Designing a nanobody against a Bacillales Mrr domain protein

The target is a restriction endonuclease type IV Mrr domain-containing protein from Bacillales.

Target sequence: MNKPRQNSINFIEDRLLSHSKVESIEKIQDYYYLIKRNSGLRDIRLVLSDDYTVGIADLIQIKETYPDMNAILTVSSWNGYTKSVKIEAKKENIGVFVPRELLGALNLDQYWKYIKMDDDGEPIDFGGRSG

Starting nanobody, numbered sequentially: QVQLVETGGGLVQAGGSLRLSCAASGNTISNYDLGWFRQAPGKQRELVAAIDVFGDTHYADSVKGRFTISRDNTKGSVYLQMNSLKPEDTAVYYCAAKRFYFGDDGEAYWGRGTQVTVSS

The predicted pose of the binder on its target:
């Protein structure tokens, strides 16, 4: 996986800590965080990536490197993911996000199911290949 | 909100250099992540180089070591210095801007593009 730069990491850490549902974060190792949430919401074990497009091969490689991870964030503004990796990860209760999706997902106990809806009730996929 | 105009494209021989400029208007660019994309005929648009609000850069593997992105927030401009040009770099080059804000749902702004043609 491509590794995020330190300024991006610092910004993500600040945004996580300022989120109303986040109680604390712990850096388990480089690019790998435990997010503890308040209100009885489950913990999230988040991998930070800077892959331009997170795909199935990336998911497999990340699972091998971080066996207990359950969420991936690809951090840069132009990054995204394939629709297939999002579907496959969800089957294992793994979330794959761009930053705005993660902020919304932090409000849900089952964060991997987060979907933003437009005004017509249609899902919006901010990160799918074009993100 | 933001209008982007690319200049500096043209015809150049392989091994030559070009400098692309992108002028932004309608808003300051200091809060924007900026990028250069390119699209060759029959190919999908691809990221060439990006520069974030902190000045950190990212390059496609095909251009690393040859291209340099930079920004001038005072002038509202972003630049792409292209050295050691190859025929494979022939494409329309687009400047792009996206507001830097974690959780921002804004869309990217795109320039109209400038043609770069590298002859062998």
């Amino acid at each position: 996986m491509n590794k995020p730069r330190q300024n991006s990491i610092n910004f993500i850490e600040d945004r996580l800590l300022s989120h109303s549902k986040v109680e604390s974060i712990e850096k388990i190792q480089d690019y790998y965080y435990l997010i503890k949430r308040n209100s009885g919401l489950r913990d999230i074990r988040l991998v930070l990536s800077d892959d331009y497009t997170v795909g199935i091969a990336d998911l497999i490689q990340i699972k091998e490197t971080y066996p207990d991870m359950n969420a991936i964030l690809t951090v840069s503004s132009w990054n995204g993911y394939t629709k297939s990796v999002k579907i496959e990860a969800k089957k294992e209760n793994i979330g794959v996000f761009v930053p705005r999706e993660l902020l919304g997902a932090l409000n849900l106990d089952q964060y991997w199911k987060y979907i933003k809806m437009d005004d017509d009730g249609e899902p919006i996929d901010f990160g799918g290949r074009s993100g | 909100q933001v209008q982007l105009v690319e200049t500096g494209g043209g015809l150049v021989q392989a091994g030559g250099s070009l400098r692309l400029s992108c002028a932004a208007s309608g808003n300051t660019i200091s809060n924007y992540d900026l990028g250069w994309f390119r699209q060759a005929p029959g190919k999908q648009r691809e990221l060439v180089a990006a520069i974030d609000v902190f000045g950190d850069t990212h390059y496609a593997d095909s251009v690393k070591g040859r291209f340099t992105i930079s920004r001038d927030n005072t002038k509202g401009s972003v630049y792409l210095q292209m050295n050691s040009l190859k025929p494979e770099d022939t494409a329309v080059y687009y400047c792009a801007a996206k507001r830097f804000y974690f959780g921002d749902d804004g869309e990217a702004y795109w320039g109209r593009g400038t043609q770069v043609t590298v002859s062998s």

All structures and outcomes here are computed predictions, with no binding measured.

1. What happens with tyrosine in place of both Asp56 in the binder's CDR2 and Lys98 in its CDR3? Prediction: computed affinity is about the same, so the starting design remains the reference. Tyr56 still rests against target Arg5, but Tyr98 loses the lysine's contacts with target Ser77 and Trp78. The binder shifts, bringing different residues against Trp78, which may offset the loss.

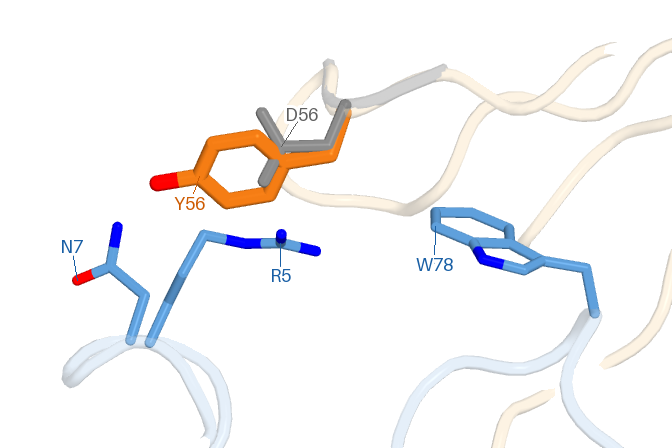
Tyrosine in place of Asp56 near target Arg5, Asn7 and Trp78, with the old side chain gray, the new one orange and target residues blue. Only one of the repeated predictions is pictured each time, with dashes for its possible hydrogen bonds; the discussion ignores those that don't recur across predictions.

2. What about valine in place of Phe54 in CDR2, with tyrosine in place of Phe102 and leucine in place of Gly103 in CDR3? Prediction: modelled affinity decreases. In the reference, Phe54 meets target Asn7 and Phe11, while Phe102 fills a largely nonpolar target patch including Phe11, Ile12, Pro99 and Leu103. A hydroxyl may suit that patch poorly, but the variant has no reliable pose to inspect.

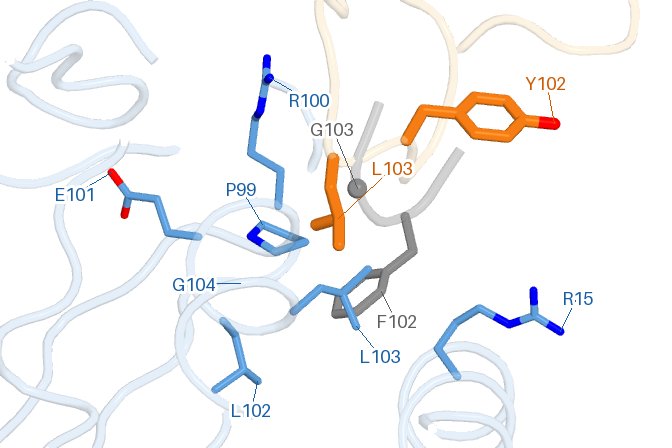
Tyrosine in place of Phe102 and leucine in place of Gly103, overlaid on the reference pose near target Arg15, Pro99 and Leu103.

3. How does the binder fare with serine in place of Gly35, isoleucine in place of Thr57 and proline in place of Asp104, one in each CDR? Prediction: expected affinity decreases. Thr57 made a backbone hydrogen bond to target Arg5, while the other two grazed target Trp78 and Arg100. Proline could strain CDR3, though the pose is uncertain and no mutation is isolated.

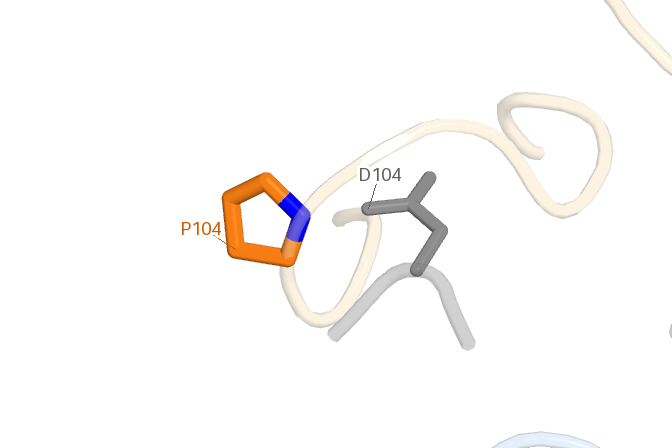
Proline in place of Asp104, overlaid on the reference pose.

4. What does glutamate in place of Asp33 do in CDR1? Prediction: computed affinity decreases. Asp33 hydrogen-bonds to target Ser77, whereas the variant cannot be placed with confidence. Glutamate keeps the charge and adds one carbon, suggesting that reach matters here.

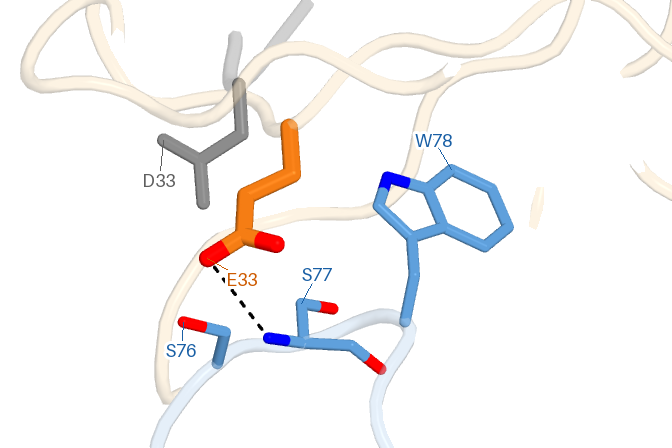
Glutamate in place of Asp33, near target Ser76, Ser77 and Trp78.

5. What if CDR3 has threonine in place of Phe102 and leucine in place of Gly103? Prediction: modelled affinity hardly changes. Thr102 gives up the ring's extensive packing, and binder Phe54 leaves target Phe11. However, the new leucine meets target Leu103, and binder Tyr101 settles on Phe11. Neighbouring residues seem able to cover the same nonpolar patch.

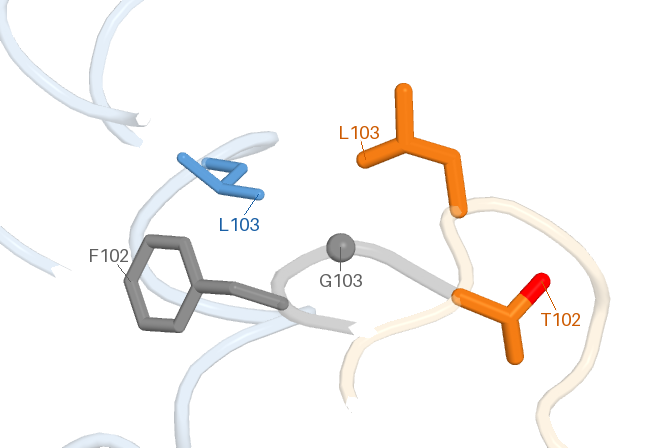
Threonine in place of Phe102 and leucine in place of Gly103, near target Leu103.

6. What follows from arginine in place of Phe100 and asparagine in place of Asp104, both in CDR3? Prediction: expected affinity increases greatly, and this variant becomes the reference. The arginine lies against target Phe11 as the ring did, and position 104 still only brushes target Arg100. These contacts do not explain the gain, and neither mutation can be credited alone.

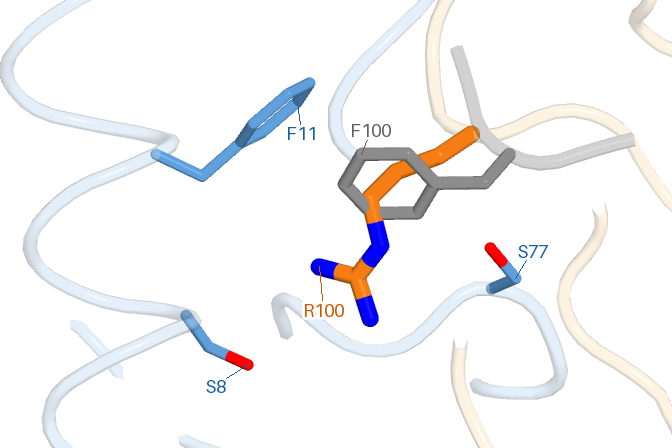
Arginine in place of Phe100, near target Ser8, Phe11 and Ser77.

7. What comes of asparagine in place of Asp33, glutamine in place of Ala50 and glutamate in place of Asp105, one in each CDR? Prediction: computed affinity decreases sharply, with no dependable pose. Asn33 removes the charge from target Ser77's partner, and Gln50 adds bulk where alanine skimmed target Trp78. Either could hurt, as could lengthening Asp105, which lightly touched target Arg100.

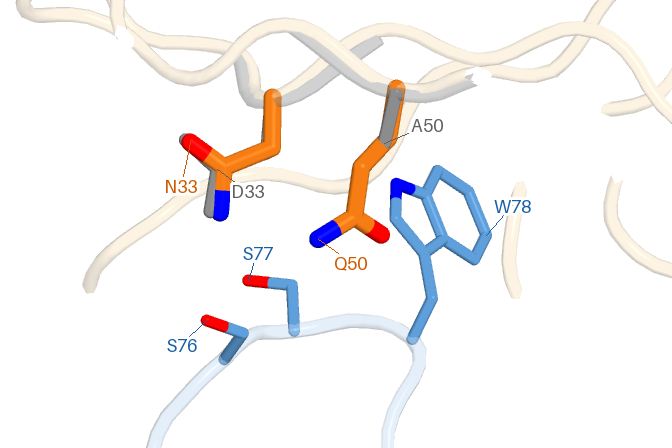
Asparagine in place of Asp33 and glutamine in place of Ala50, overlaid on the reference pose near target Ser76, Ser77 and Trp78.

8. What about tyrosine in place of Phe54 in CDR2, with lysine in place of Ala96 and leucine in place of Phe102 in CDR3? Prediction: there is a large decrease in modelled affinity. The original residues contacted target Asn7, Trp78, and Phe11 with Arg15, respectively. A long, charged lysine may not fit beside Trp78, but the pose is unresolved and the blame may be shared.

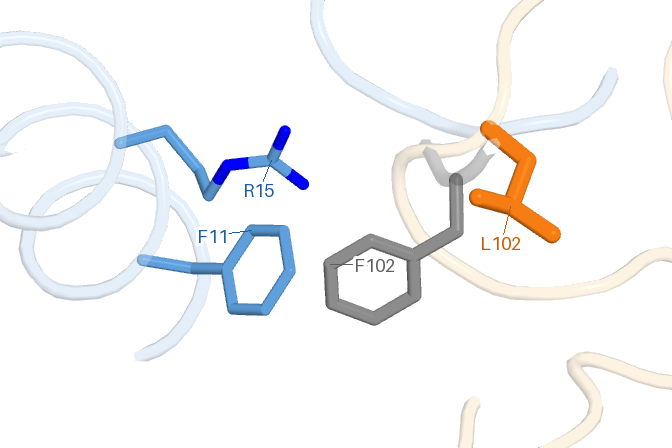
Leucine in place of Phe102, overlaid on the reference pose near target Phe11 and Arg15.

9. What happens with lysine in place of Leu34 in CDR1, plus glycine in place of Ala96 and glutamine in place of Lys98 in CDR3? Prediction: expected affinity decreases. Position 34 still grazes target Trp78, Gly96 nearly loses it, and Gln98 keeps it but drops the hydrogen bond to target Ser77's backbone. New contacts from binder His58 to target Tyr52 and binder Trp110 to Trp78 apparently do not compensate.

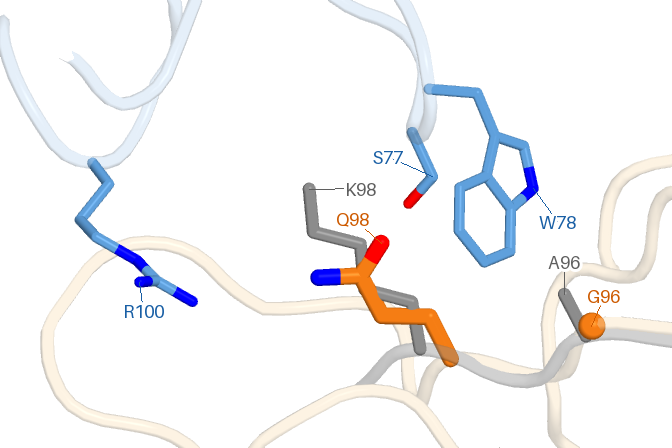
Glutamine in place of Lys98 and glycine in place of Ala96, near target Ser77, Trp78 and Arg100.

10. What is the effect of asparagine in place of Asp33, serine in place of Thr57 and leucine in place of Phe102? Prediction: computed affinity decreases steeply, and the binder's placement is uncertain. Thr57 only skimmed target Arg5, so disturbing Asp33's bond to target Ser77 or Phe102's packing against target Phe11 and Arg15 seems the likelier cause.

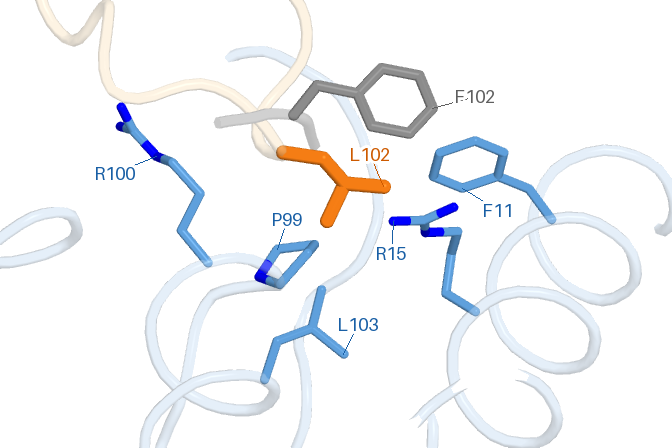
Leucine in place of Phe102, near target Phe11, Arg15, Pro99, Arg100 and Leu103.

11. What does isoleucine in place of Ala96 do alone? Prediction: modelled affinity decreases greatly. Alanine's methyl group sits against target Trp78, and with isoleucine no convincing pose emerges. Both residues are nonpolar, so the likely problem is too little room for a branched side chain.

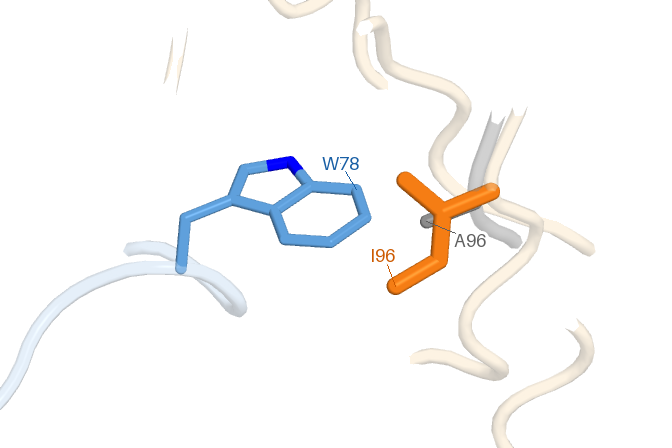
Isoleucine in place of Ala96, near target Trp78.

12. What if CDR1 has aspartate in place of Asn31? Prediction: expected affinity increases, making this the reference. Neither residue keeps a lasting contact with the target, so contacts offer no explanation. A longer-range effect of the added negative charge is one possibility.

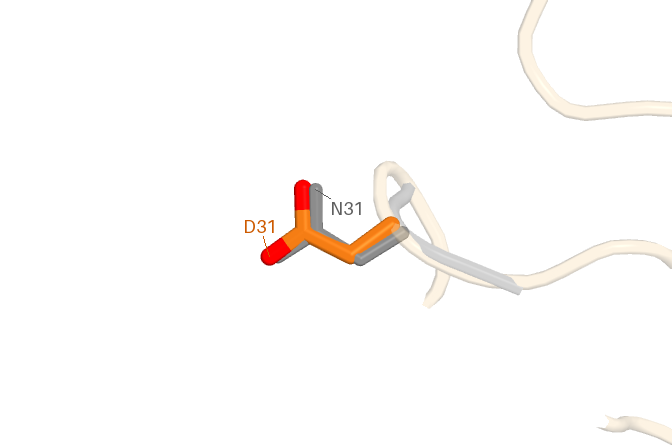
Aspartate in place of Asn31 on the binder.

13. What comes of isoleucine in place of Val53 and asparagine in place of His58 in CDR2, with phenylalanine in place of Tyr101 in CDR3? Prediction: computed affinity increases, and all three mutations enter the reference. Tyr101 merely brushed target Phe11, whereas Phe101 nestles among target Phe11, Ile12, Arg15, Pro99 and Leu103. Losing the hydroxyl plausibly lets the ring enter this patch. Ile53 and Asn58 make no stable contact, though they could contribute indirectly.

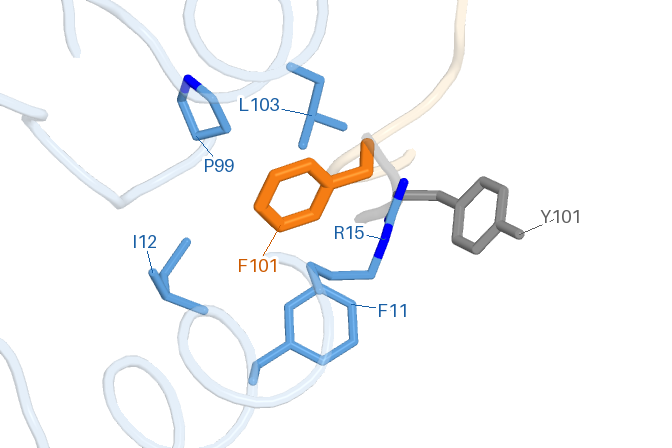
Phenylalanine in place of Tyr101, near target Phe11, Ile12, Arg15, Pro99 and Leu103.

14. How does the binder fare with serine in place of Asp33, asparagine in place of Asp56 and glutamine in place of Asn104? Prediction: modelled affinity decreases sharply. Ser33 keeps the hydrogen bond to target Ser77 but loses the packing. Asn56 adds a hydrogen bond to target Ser8 but forfeits the salt bridge with target Arg5, and Gln104 loses only faint contacts. Binder Lys98 and Phe101 also pack less. Removing the two carboxylates may be the main cost.

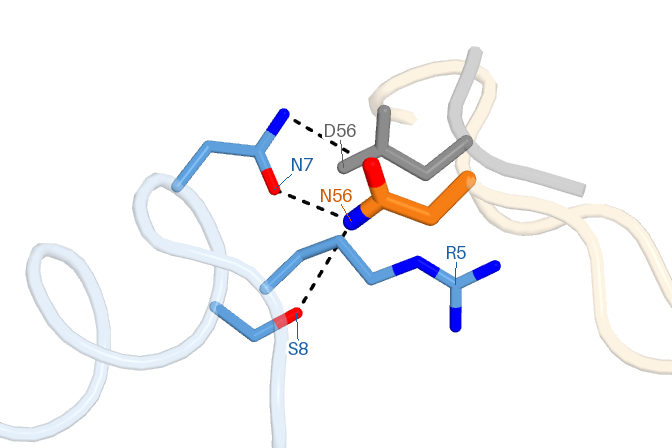
Asparagine in place of Asp56, near target Arg5, Asn7 and Ser8.

15. What does valine in place of Leu34 do in CDR1? Prediction: there is an increase in expected affinity, and Val34 joins the reference. Either residue only grazes target Trp78, but binder Arg100 now hydrogen-bonds to target Val75's backbone and leans on target Pro99. The smaller side chain may act indirectly by letting CDR3 settle.

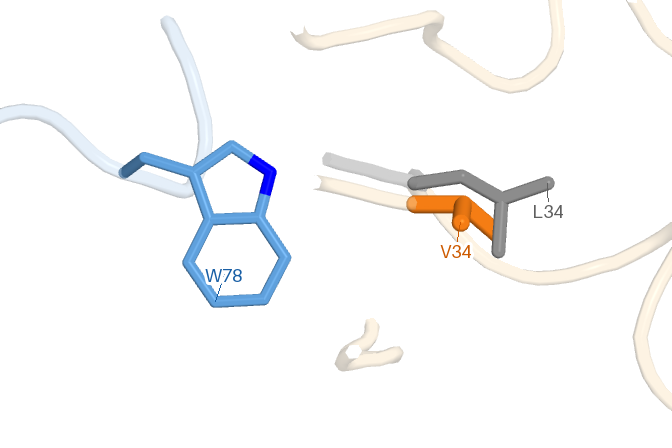
Valine in place of Leu34, near target Trp78.

16. What about serine in place of Ala96? Prediction: computed affinity decreases. Both side chains lie against target Trp78, so no lost contact accounts for this. A polar hydroxyl probably suits this spot beside the ring less well than a plain methyl group.

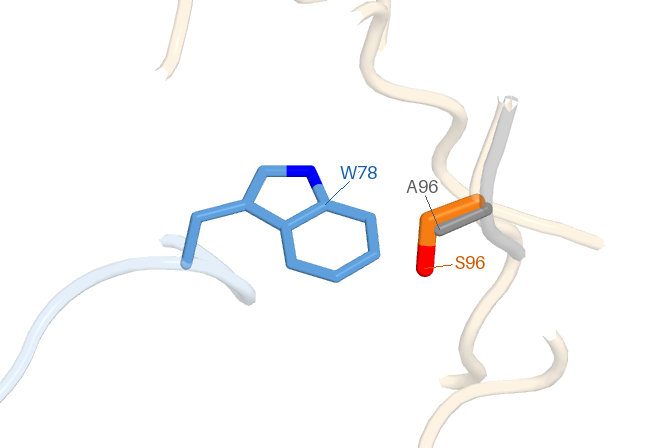
Serine in place of Ala96, near target Trp78.

17. What if CDR3 has serine in place of Gly106? Prediction: modelled affinity stays roughly level, and the reference is kept. A glancing contact with target Arg100 disappears, while binder Glu107 gains one with target Phe126. The position appears to tolerate a small polar side chain.

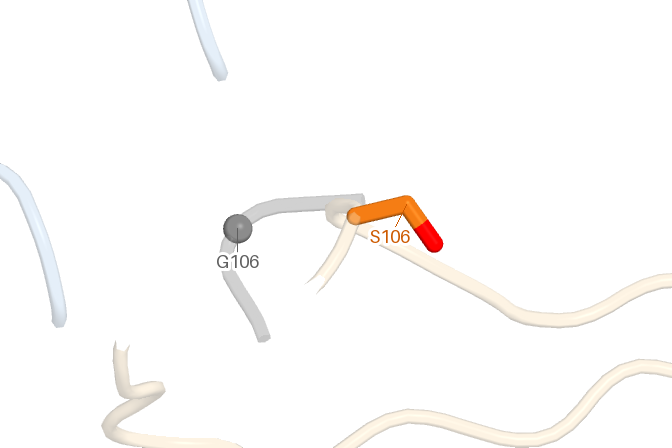
Serine in place of Gly106, with the old binder overlaid on the new pose.

18. What follows from valine in place of Ala96 and asparagine in place of Gly106? Prediction: expected affinity decreases greatly. Val96 still meets target Trp78, but binder Ala108 no longer does, and binder Arg100 loses target Val75 and Pro99. Asn106 has no lasting contact. Crowding by valine would fit the isoleucine result, although asparagine may also alter the loop.

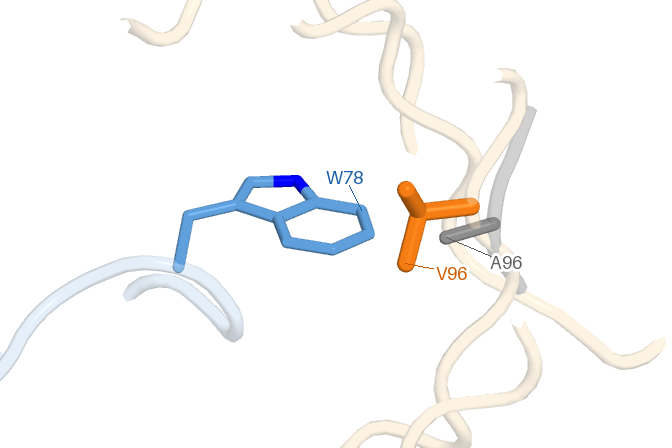
Valine in place of Ala96, near target Trp78.

The best design is variant 15, with predicted affinity far above the start and a confidently modelled interface. Its mutations give it Asp31, Val34, Ile53, Asn58, Arg100, Phe101 and Asn104.

Final sequence: QVQLVETGGGLVQAGGSLRLSCAASGNTISDYDVGWFRQAPGKQRELVAAIDIFGDTNYADSVKGRFTISRDNTKGSVYLQMNSLKPEDTAVYYCAAKRRFFGNDGEAYWGRGTQVTVSS

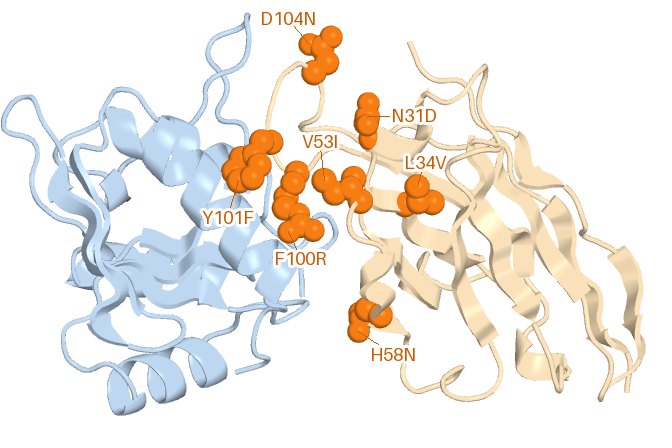
The final complex, with the target pale blue, the binder pale orange and side chains that differ from the start as orange spheres.

The predictions favor a binder that holds three parts of this target. Around target Trp78, they favor close packing from binder Phe37, Leu47, Ala108 and a small, nonpolar Ala96, with binder Asp33 and Lys98 hydrogen-bonding to target Ser77. On the target's nonpolar patch around Phe11, they favor a hydrophobic CDR3 side chain, here Phe101. Beside it, binder Arg100 combines packing with hydrogen bonds to target Ser8 and Val75. At target Arg5 and Asn7, they favor binder Asp56 over asparagine, supported by Phe54 and the Thr57 backbone, although tyrosine at 56 is tolerated in a shifted pose.

Binder Asp31 and Val34 each raise predicted affinity with little or no direct contact. The predictions argue against bulk or polarity at binder position 96 and against lengthening Asp33. Neutralizing Asp33 also looks unfavorable, though that evidence comes only from combined mutations.